Sequence edits to a helical minibinder against the flagellar secretion chaperone FliS

Target, FliS from Piscirickettsiaceae: MNMALKKQFAQAYSNTFVETAVSEASPHKLIQMLYDGALKNMNLAKVFLEQKNFEKKSAHINKALSILGSLRDGVDVDKGGNVGSNLLEIYDYCYRTLFAASAQNDIAKVDEVIDLIKSISDAWQQMPDNIKRASKEQLDRIGG

Starting binder, 63 residues: SEEYIEKIRGFISQLRKMIKELKKETKKAKKEGSPEAEELEALIRFLQAMINILQRMLERLEQ

In silico complex, binder last:
């Protein structure tokens, strides 16, 4: 049912909101900021990799990996059901692929992760606020 | 590995079934003039983005 799917989606993101110290942004805004931050850092990493500035490339990859890790760790698979399991796998794939790309200095693999994150970021940006409020309401009910 | 590839195929199948159900709900919501139709369409787009990512993963694993 659509309510069950809405609940699965909201629950899949609930842990990200609980574990962050940034409380002033809405849950939707927080997730969007994470996508935007990951994309920004991966694009900067590409620029520095092209310049063979491996120190600055690694710094920006590490920031992107930290953000992808936060997205991954924020997924509640037990409460998020099928949506949660799929999100976890997607974020984990992006994390592993970006890590390998940095180790191999492989711009094409960095581009692939950018494309994947951009795709889900664009879809997330179109999500209506009431789905995000359901996630917040569940957090409040748990006593968060 | 072949086990991992089958896991990803399973995820895609699950998401496709969810989208099929959401499309039925969207058609019903549009017929009723419910504002919920827009929410359902956004959720469908998100699930489709997940499928596209999983399909890209399969392409790499099967090369």
């Amino acid at each position: 049912m659509n309510m069950a799917l809405k609940k699965q989606f909201a629950q899949a993101y609930s842990n990200t909101f609980v574990e962050t110290a940034v409380s002033e942004a809405s849950p939707h805004k927080l997730i969007q900021m994470l996508y935007d931050g990951a994309l920004k850092n991966m694009n900067l990493a590409k620029v520095f990799l092209e310049q063979k500035n491996f120190e600055k490339k690694s710094a920006h990859i590490n920031k992107a990996l930290s953000i992808l890790g936060s997205l991954r760790d924020g997924v509640d698979v037990d409460k998020g059901g099928n949506v949660g399991s799929n999100l976890l796998e997607i974020y984990d794939y992006c994390y592993r692929t970006l890590f390998a790309a940095s180790a191999q200095n492989d711009i094409a693999k960095v581009d692939e992760v950018i494309d994947l994150i951009k795709s889900i970021s664009d879809a997330w940006q179109q999500m209506p606020d009431n789905i995000k409020r359901a996630s917040k309401e569940q957090l409040d009910r748990i006593g968060g | 590995s072949e086990e991992y590839i089958e896991k990803i195929r399973g995820f895609i199948s699950q998401l496709r079934k969810m989208i099929k159900e959401l499309k039925k709900e969207t058609k019903k919501a549009k017929k009723e003039g419910s504002p919920e139709a827009e929410e359902l369409e956004a959720l469908i787009r998100f699930l489709q983005a997940m499928i596209n990512i999983l399909q890209r993963m399969l392409e790499r694993l099967e090369q």

The site is a largely helical surface of FliS. Helix 1 of the binder lies along the target's polar S85, N86 and E89, while helix 2 covers its nonpolar L87, I90, L116, I120 and W124. All structures and binding outcomes here are computed predictions, and none comes from an assay. Each trial edits the parent, meaning the best design so far.

Trial 1 makes L15Q, E39I, F46N and M57F, and predicted affinity falls sharply. The variant has no reliable pose. In the parent, F46 sits among the target's F9, L87, I120, A123 and W124, a greasy pocket that a small polar asparagine would fill poorly. That is a plausible cause, although the other edits also disturb contacts. The parent is kept.

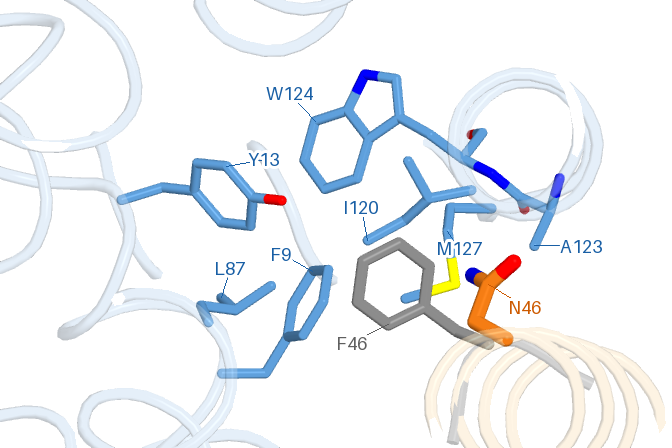
F46N, with the variant laid onto the parent's pose, near target F9, L87, I120 and W124; the old side chain is gray, the new one orange and the target's residues blue. Each close-up shows one of several predicted models, with close polar atoms joined by dashes; only those that persist from model to model count as bonds in the text.

When L43Y is introduced in trial 2, the complex is predicted to be tighter. Leucine on helix 2 reaches only the target's F9, whereas tyrosine also meets K6, M127 and I131. The broader ring probably covers more of this edge of the site, outweighing a lost hydrogen bond from binder R60 to target Y93. L43Y is carried forward.

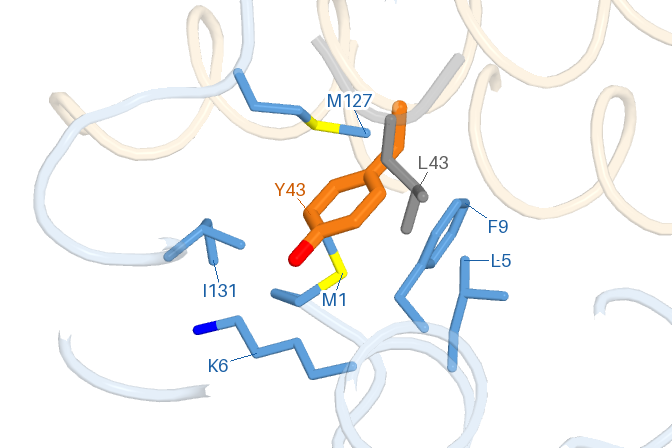
L43Y beside target K6, F9, M127 and I131.

Trial 3 combines Q14L, A42Y, I53W and R56A, with a strongly unfavorable computed effect on binding. The model cannot place this variant with confidence. The parent's I53 rests against target I90 and L116, where tryptophan may be too bulky, and alanine would give up the packing of R56 on target L116. Neither explanation is tested alone, and the edits are dropped.

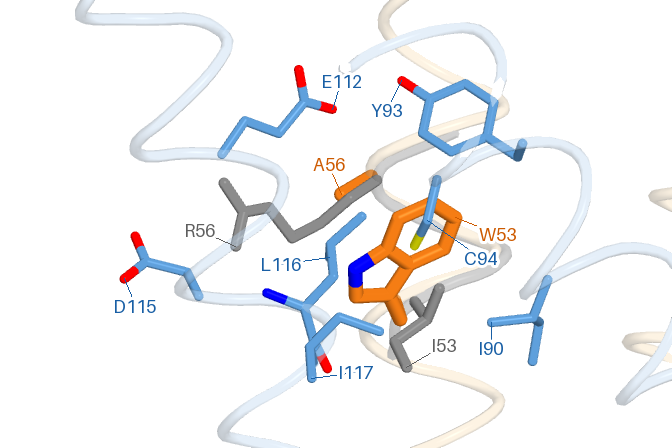
I53W and R56A, laid onto the parent's pose, near target I90, Y93, E112 and L116.

With E25D and R56E applied in trial 4, predicted binding is greatly reduced. Again no dependable pose emerges. Binder E25 only grazes the target's N terminus, so suspicion falls on R56, which lies on target L116 near the acidic E112 and D115. A glutamate there would probably be repelled. The parent stands.

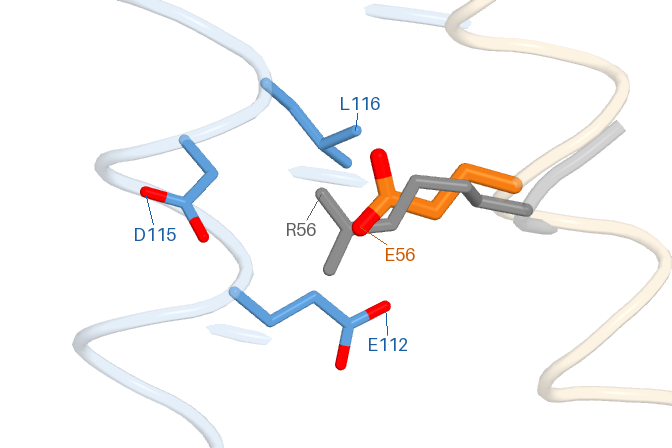
R56E near target E112, D115 and L116.

In trial 5, F11Q raises the predicted affinity. The phenylalanine on helix 1 lies across target S85, N86 and E89, none of which is a natural partner for an aromatic ring. Glutamine keeps contact with N86 and adds a hydrogen bond to it, which suggests that this patch rewards matching polarity over hydrophobic bulk. The edit joins the parent.

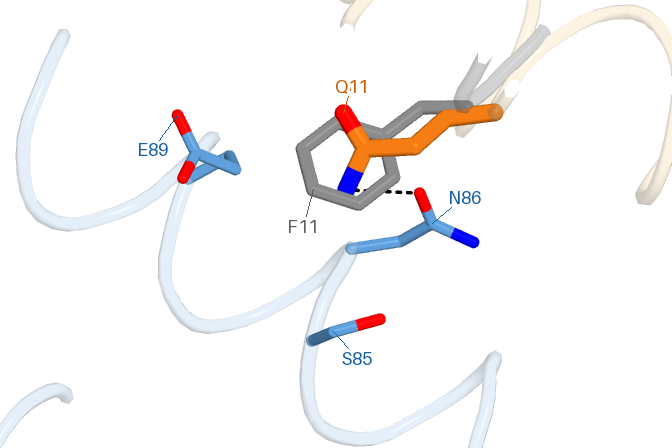
F11Q facing target S85, N86 and E89.

When trial 6 introduces L22D, M50L, L54T and R60K, the modelled complex is tighter. T54 hydrogen-bonds to target N86, which leucine only brushed, and binder Q11 gains a bond to the backbone of target S85. Elsewhere the edits give up contact: D22 leaves target L5, L50 sits more lightly than methionine on target L87 and I90, and K60 touches target E112 without arginine's salt bridge. The new polar bonds may outweigh these losses, but no single edit can be credited. All four are carried forward.

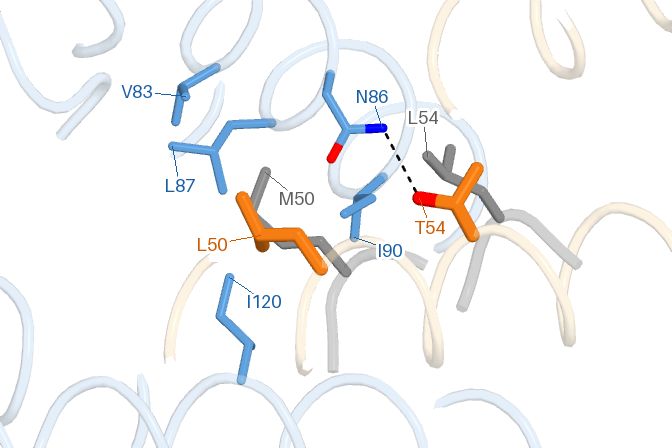
M50L and L54T near target V83, N86, L87, I90 and I120.

Trial 7 makes K7R, and the computed effect on binding is about nil. Lysine and arginine both form a salt bridge from helix 1 to target E89, so the exchange preserves the chemistry that was already there. The parent keeps K7.

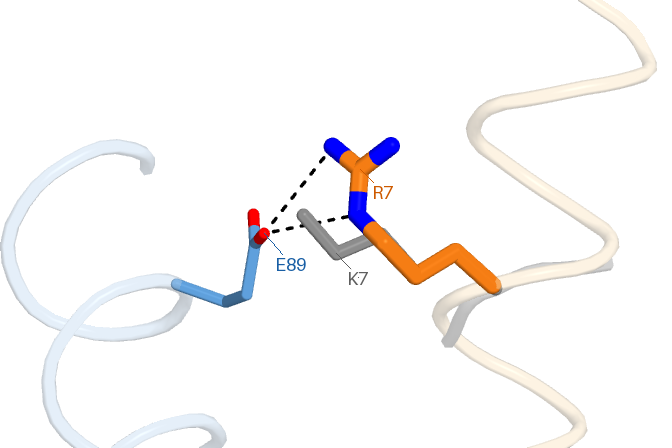
K7R beside target E89.

With M57K applied in trial 8, binding is predicted to be much reduced. Methionine, near the end of helix 2, nestles against target I90 and Y93, while the lysine variant cannot be reliably positioned. The side chains are similar in length, so the likely cost is placing a charge against a hydrophobic surface. M57 stays.

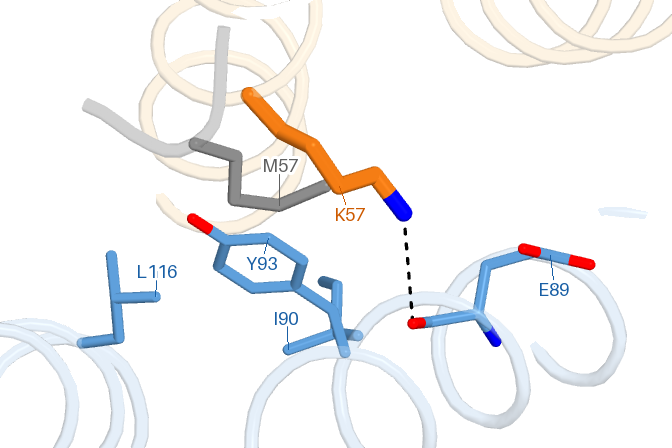
M57K near target E89, I90, Y93 and L116.

Trial 9 pairs M18W with L47M, which lowers predicted affinity steeply. In the parent, M18 contacts target N82 and V83, and L47 skims V83. The replacements instead meet the target's N-terminal segment, W18 at M1, L5 and Q8, and M47 at L5. That segment may be a poor substitute for the helical surface left behind. Both edits are discarded.

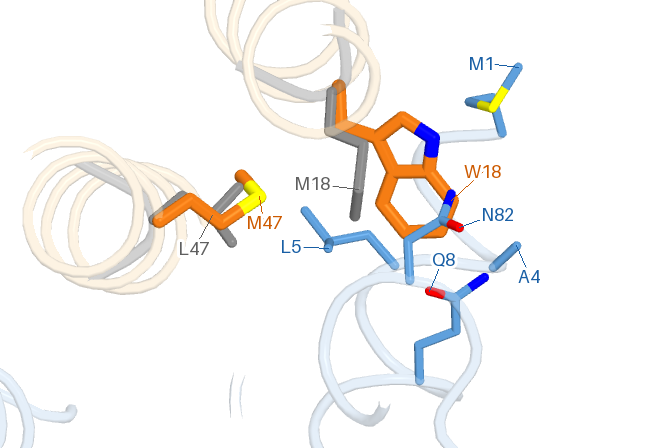
M18W and L47M, with the old binder laid onto the new pose, near target M1, L5, Q8 and N82.

When I8L and I53V are introduced in trial 10, the complex is expected to be tighter. L8 lies against target E89 just as isoleucine did. V53 keeps target I90, L116 and I120 but lets go of S119, and binder R45 regains a hydrogen bond to target Q126 that was lost in trial 6. The smaller valine may let helix 2 settle more comfortably, though the contacts do not show which edit matters. Both enter the parent.

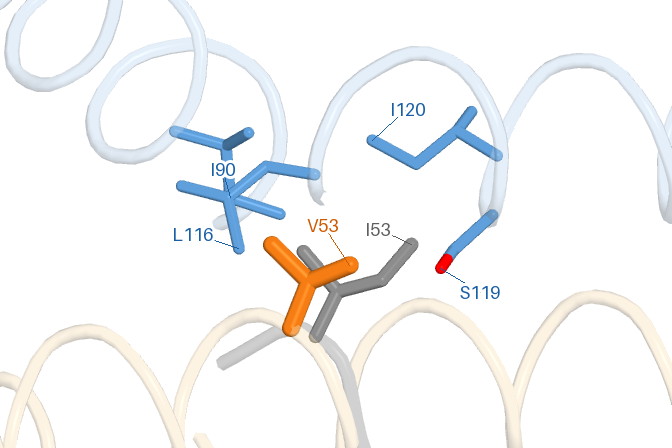
I53V among target I90, L116, S119 and I120.

For M57E in trial 11, the predicted effect on binding is highly unfavorable. Glutamate still touches target Y93 and forms a salt bridge with R96, but it loses I90 and comes close to the like charge of E89. Since lysine also fares badly here, this position appears to need nonpolar packing that a salt bridge cannot replace. The parent is unchanged.

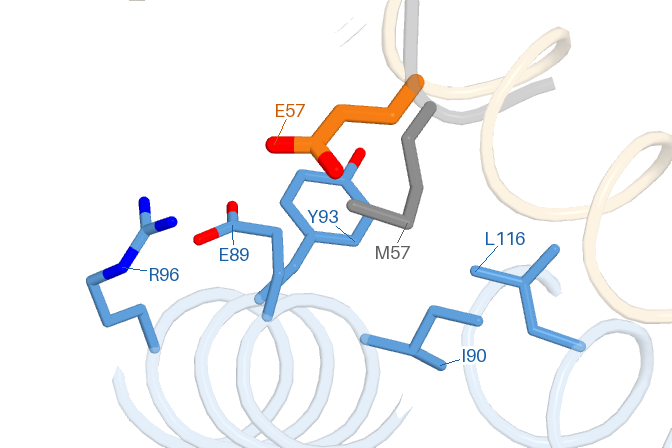
M57E near target E89, I90, Y93 and R96.

With L8Q and E39D applied in trial 12, modelled binding is reduced. The binder's new Q8 adds a hydrogen bond to target E89, while the shorter D39 loses target I131 and only skirts P128 and N130. A bond at an exposed site may gain little over bonding to water, and aspartate favors a helix less than glutamate does. Either edit could be responsible, and neither is kept.

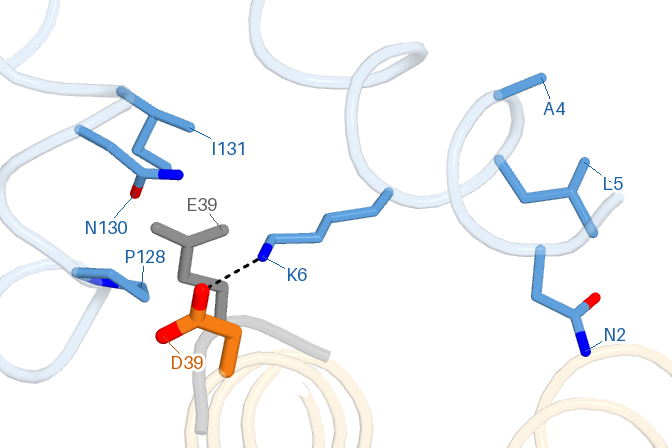
E39D near target P128, N130 and I131.

Trial 13 makes E39R and Y43F, leaving predicted affinity about the same. R39 has no lasting contact where glutamate touched target I131. By now binder Y43 only grazes target Q8 and V83, and phenylalanine is similarly light on V83 and M127. Neither the charge at 39 nor the hydroxyl at 43 seems essential. The parent is retained.

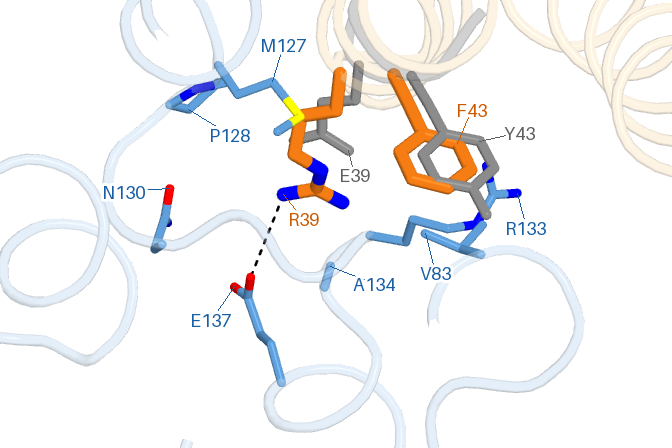
Y43F and E39R near target V83, M127, P128 and N130.

When trial 14 introduces E39P, Y43N, L50F and V53A, the predicted complex is far weaker. F50 extends leucine's contacts with target L87 and I120 to V83 and I90, but A53 hardly reaches the surface that valine covered, and P39 and N43 make no persistent contact. Proline may also distort helix 2, since it lacks a backbone amide hydrogen. These causes cannot be separated, and the set is dropped.

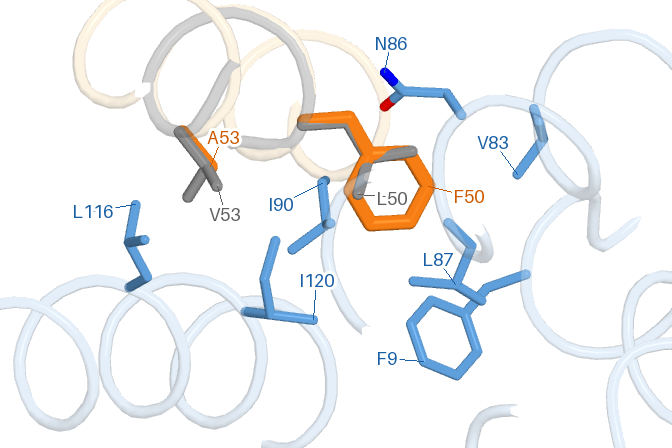
L50F and V53A near target V83, L87, I90, L116 and I120.

Trial 15 combines L15Y, E36R, R56F and K60E, and the computed effect on binding is markedly unfavorable. Y15 adds hydrogen bonds to target N86 and the N82 backbone, while position 36 gives up only a glancing contact. F56 stays on target L116 but loses arginine's hydrogen bond to S119, and E60 pairs with target K109 at the price of approaching E112. As in trial 4, removing positive charge beside the acidic patch may be costly. The parent stands.

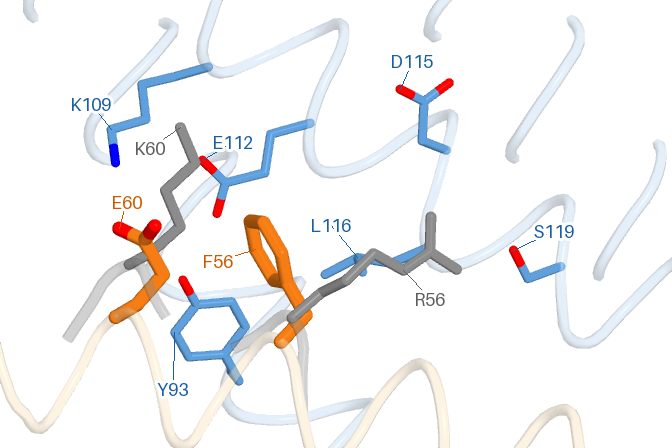
R56F and K60E near target K109, E112, D115, L116 and S119.

With K7L, Q14M, E39F and V53A applied in trial 16, binding is predicted to be roughly maintained. M14 and F39 inherit the contacts with target N82 and I131. L7 gives up the salt bridge to target E89, and A53 again sits lightly on its pocket. Both losses seem tolerable in this combination, so V53A alone is unlikely to explain trial 14. No edit is adopted.

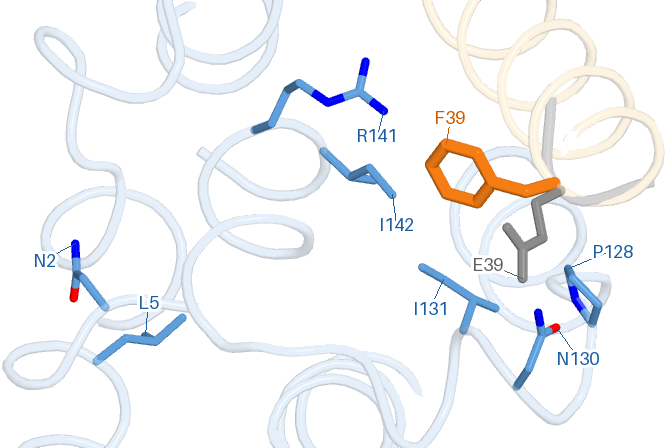
E39F near target P128, N130 and I131.

In trial 17, M57I leaves predicted affinity essentially unchanged. Isoleucine preserves methionine's packing on target I90 and Y93 and also reaches L116. In contrast to lysine and glutamate, it keeps the position nonpolar, which appears to matter more than the exact shape. The parent keeps M57.

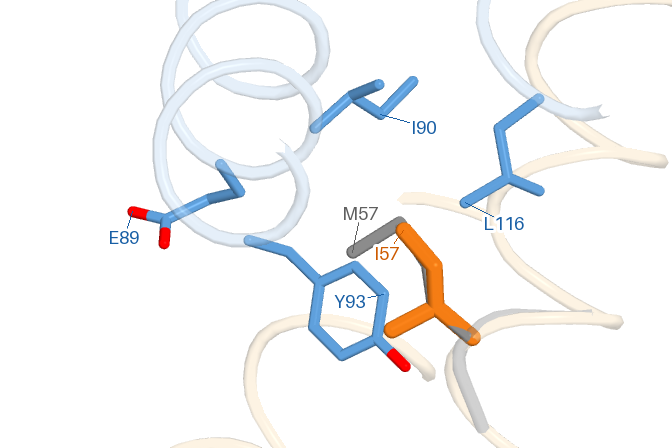
M57I against target I90, Y93 and L116.

When Y43S and M57P are introduced in trial 18, the modelled complex is much weaker. Serine loses tyrosine's slight contacts, and proline holds target Y93 but not I90. Binder L61 also comes away from Y93, consistent with proline disrupting the end of helix 2, although Y43S may contribute. Both edits are discarded.

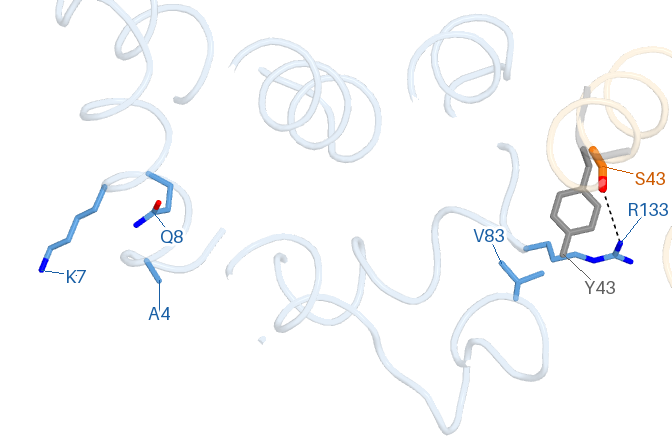
Y43S near target K7, Q8 and V83.

Trial 19 pairs E25W with E38F, with little or no predicted effect on binding. Neither glutamate holds a steady contact in the parent. W25 reaches target L5, while F38 finds no partner. As trial 9 also suggests, aromatic contact with the target's N-terminal segment seems to offer little. The parent is kept.

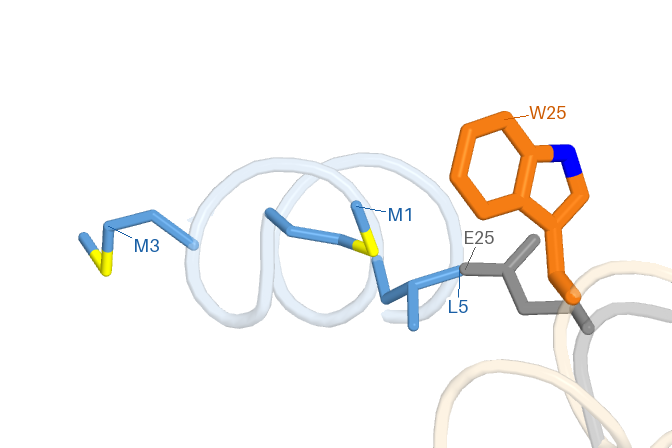
E25W near target M1, M3 and L5.

The best design overall is that of trial 10, which carries I8L, F11Q, L22D, L43Y, M50L, I53V, L54T and R60K. It has a confidently modelled interface and is predicted to bind far better than the starting binder.

Final binder: SEEYIEKLRGQISQLRKMIKEDKKETKKAKKEGSPEAEELEAYIRFLQALINVTQRMLEKLEQ

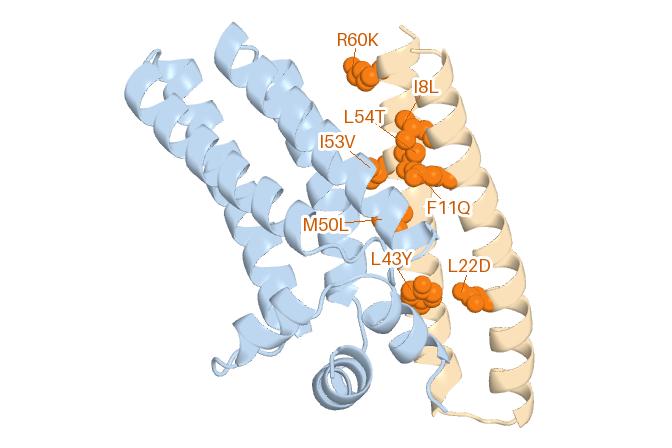
The whole final complex, with the target pale blue, the binder pale orange and the side chains that differ from the start as orange spheres.

The predictions favor a binder whose second helix lays nonpolar side chains along the target's hydrophobic surface: F46 on A123 and W124, L50 on L87 and I120, V53 on I90, L116 and I120, and M57 with L61 around Y93. The evidence is clearest at 57, where methionine or isoleucine serves and either charge is heavily penalized. An aromatic ring at 43 is also favored, although its contacts shift between models.

Beside that surface, the predictions favor neutral hydrogen-bonding partners for target N86, namely glutamine at binder position 11 and, less certainly, threonine at 54. Basic residues at 56 and 60 appear to suit the region around target E112 and D115, while positions 7, 25, 38 and 39 allow some latitude. Judging from combined edits, it seems best to avoid proline within helix 2, a small polar residue at 46, tryptophan at 18 or 53, and acidic residues facing the target's acidic patch. An added hydrogen bond or salt bridge does not by itself secure better predicted binding, particularly when it displaces nonpolar packing.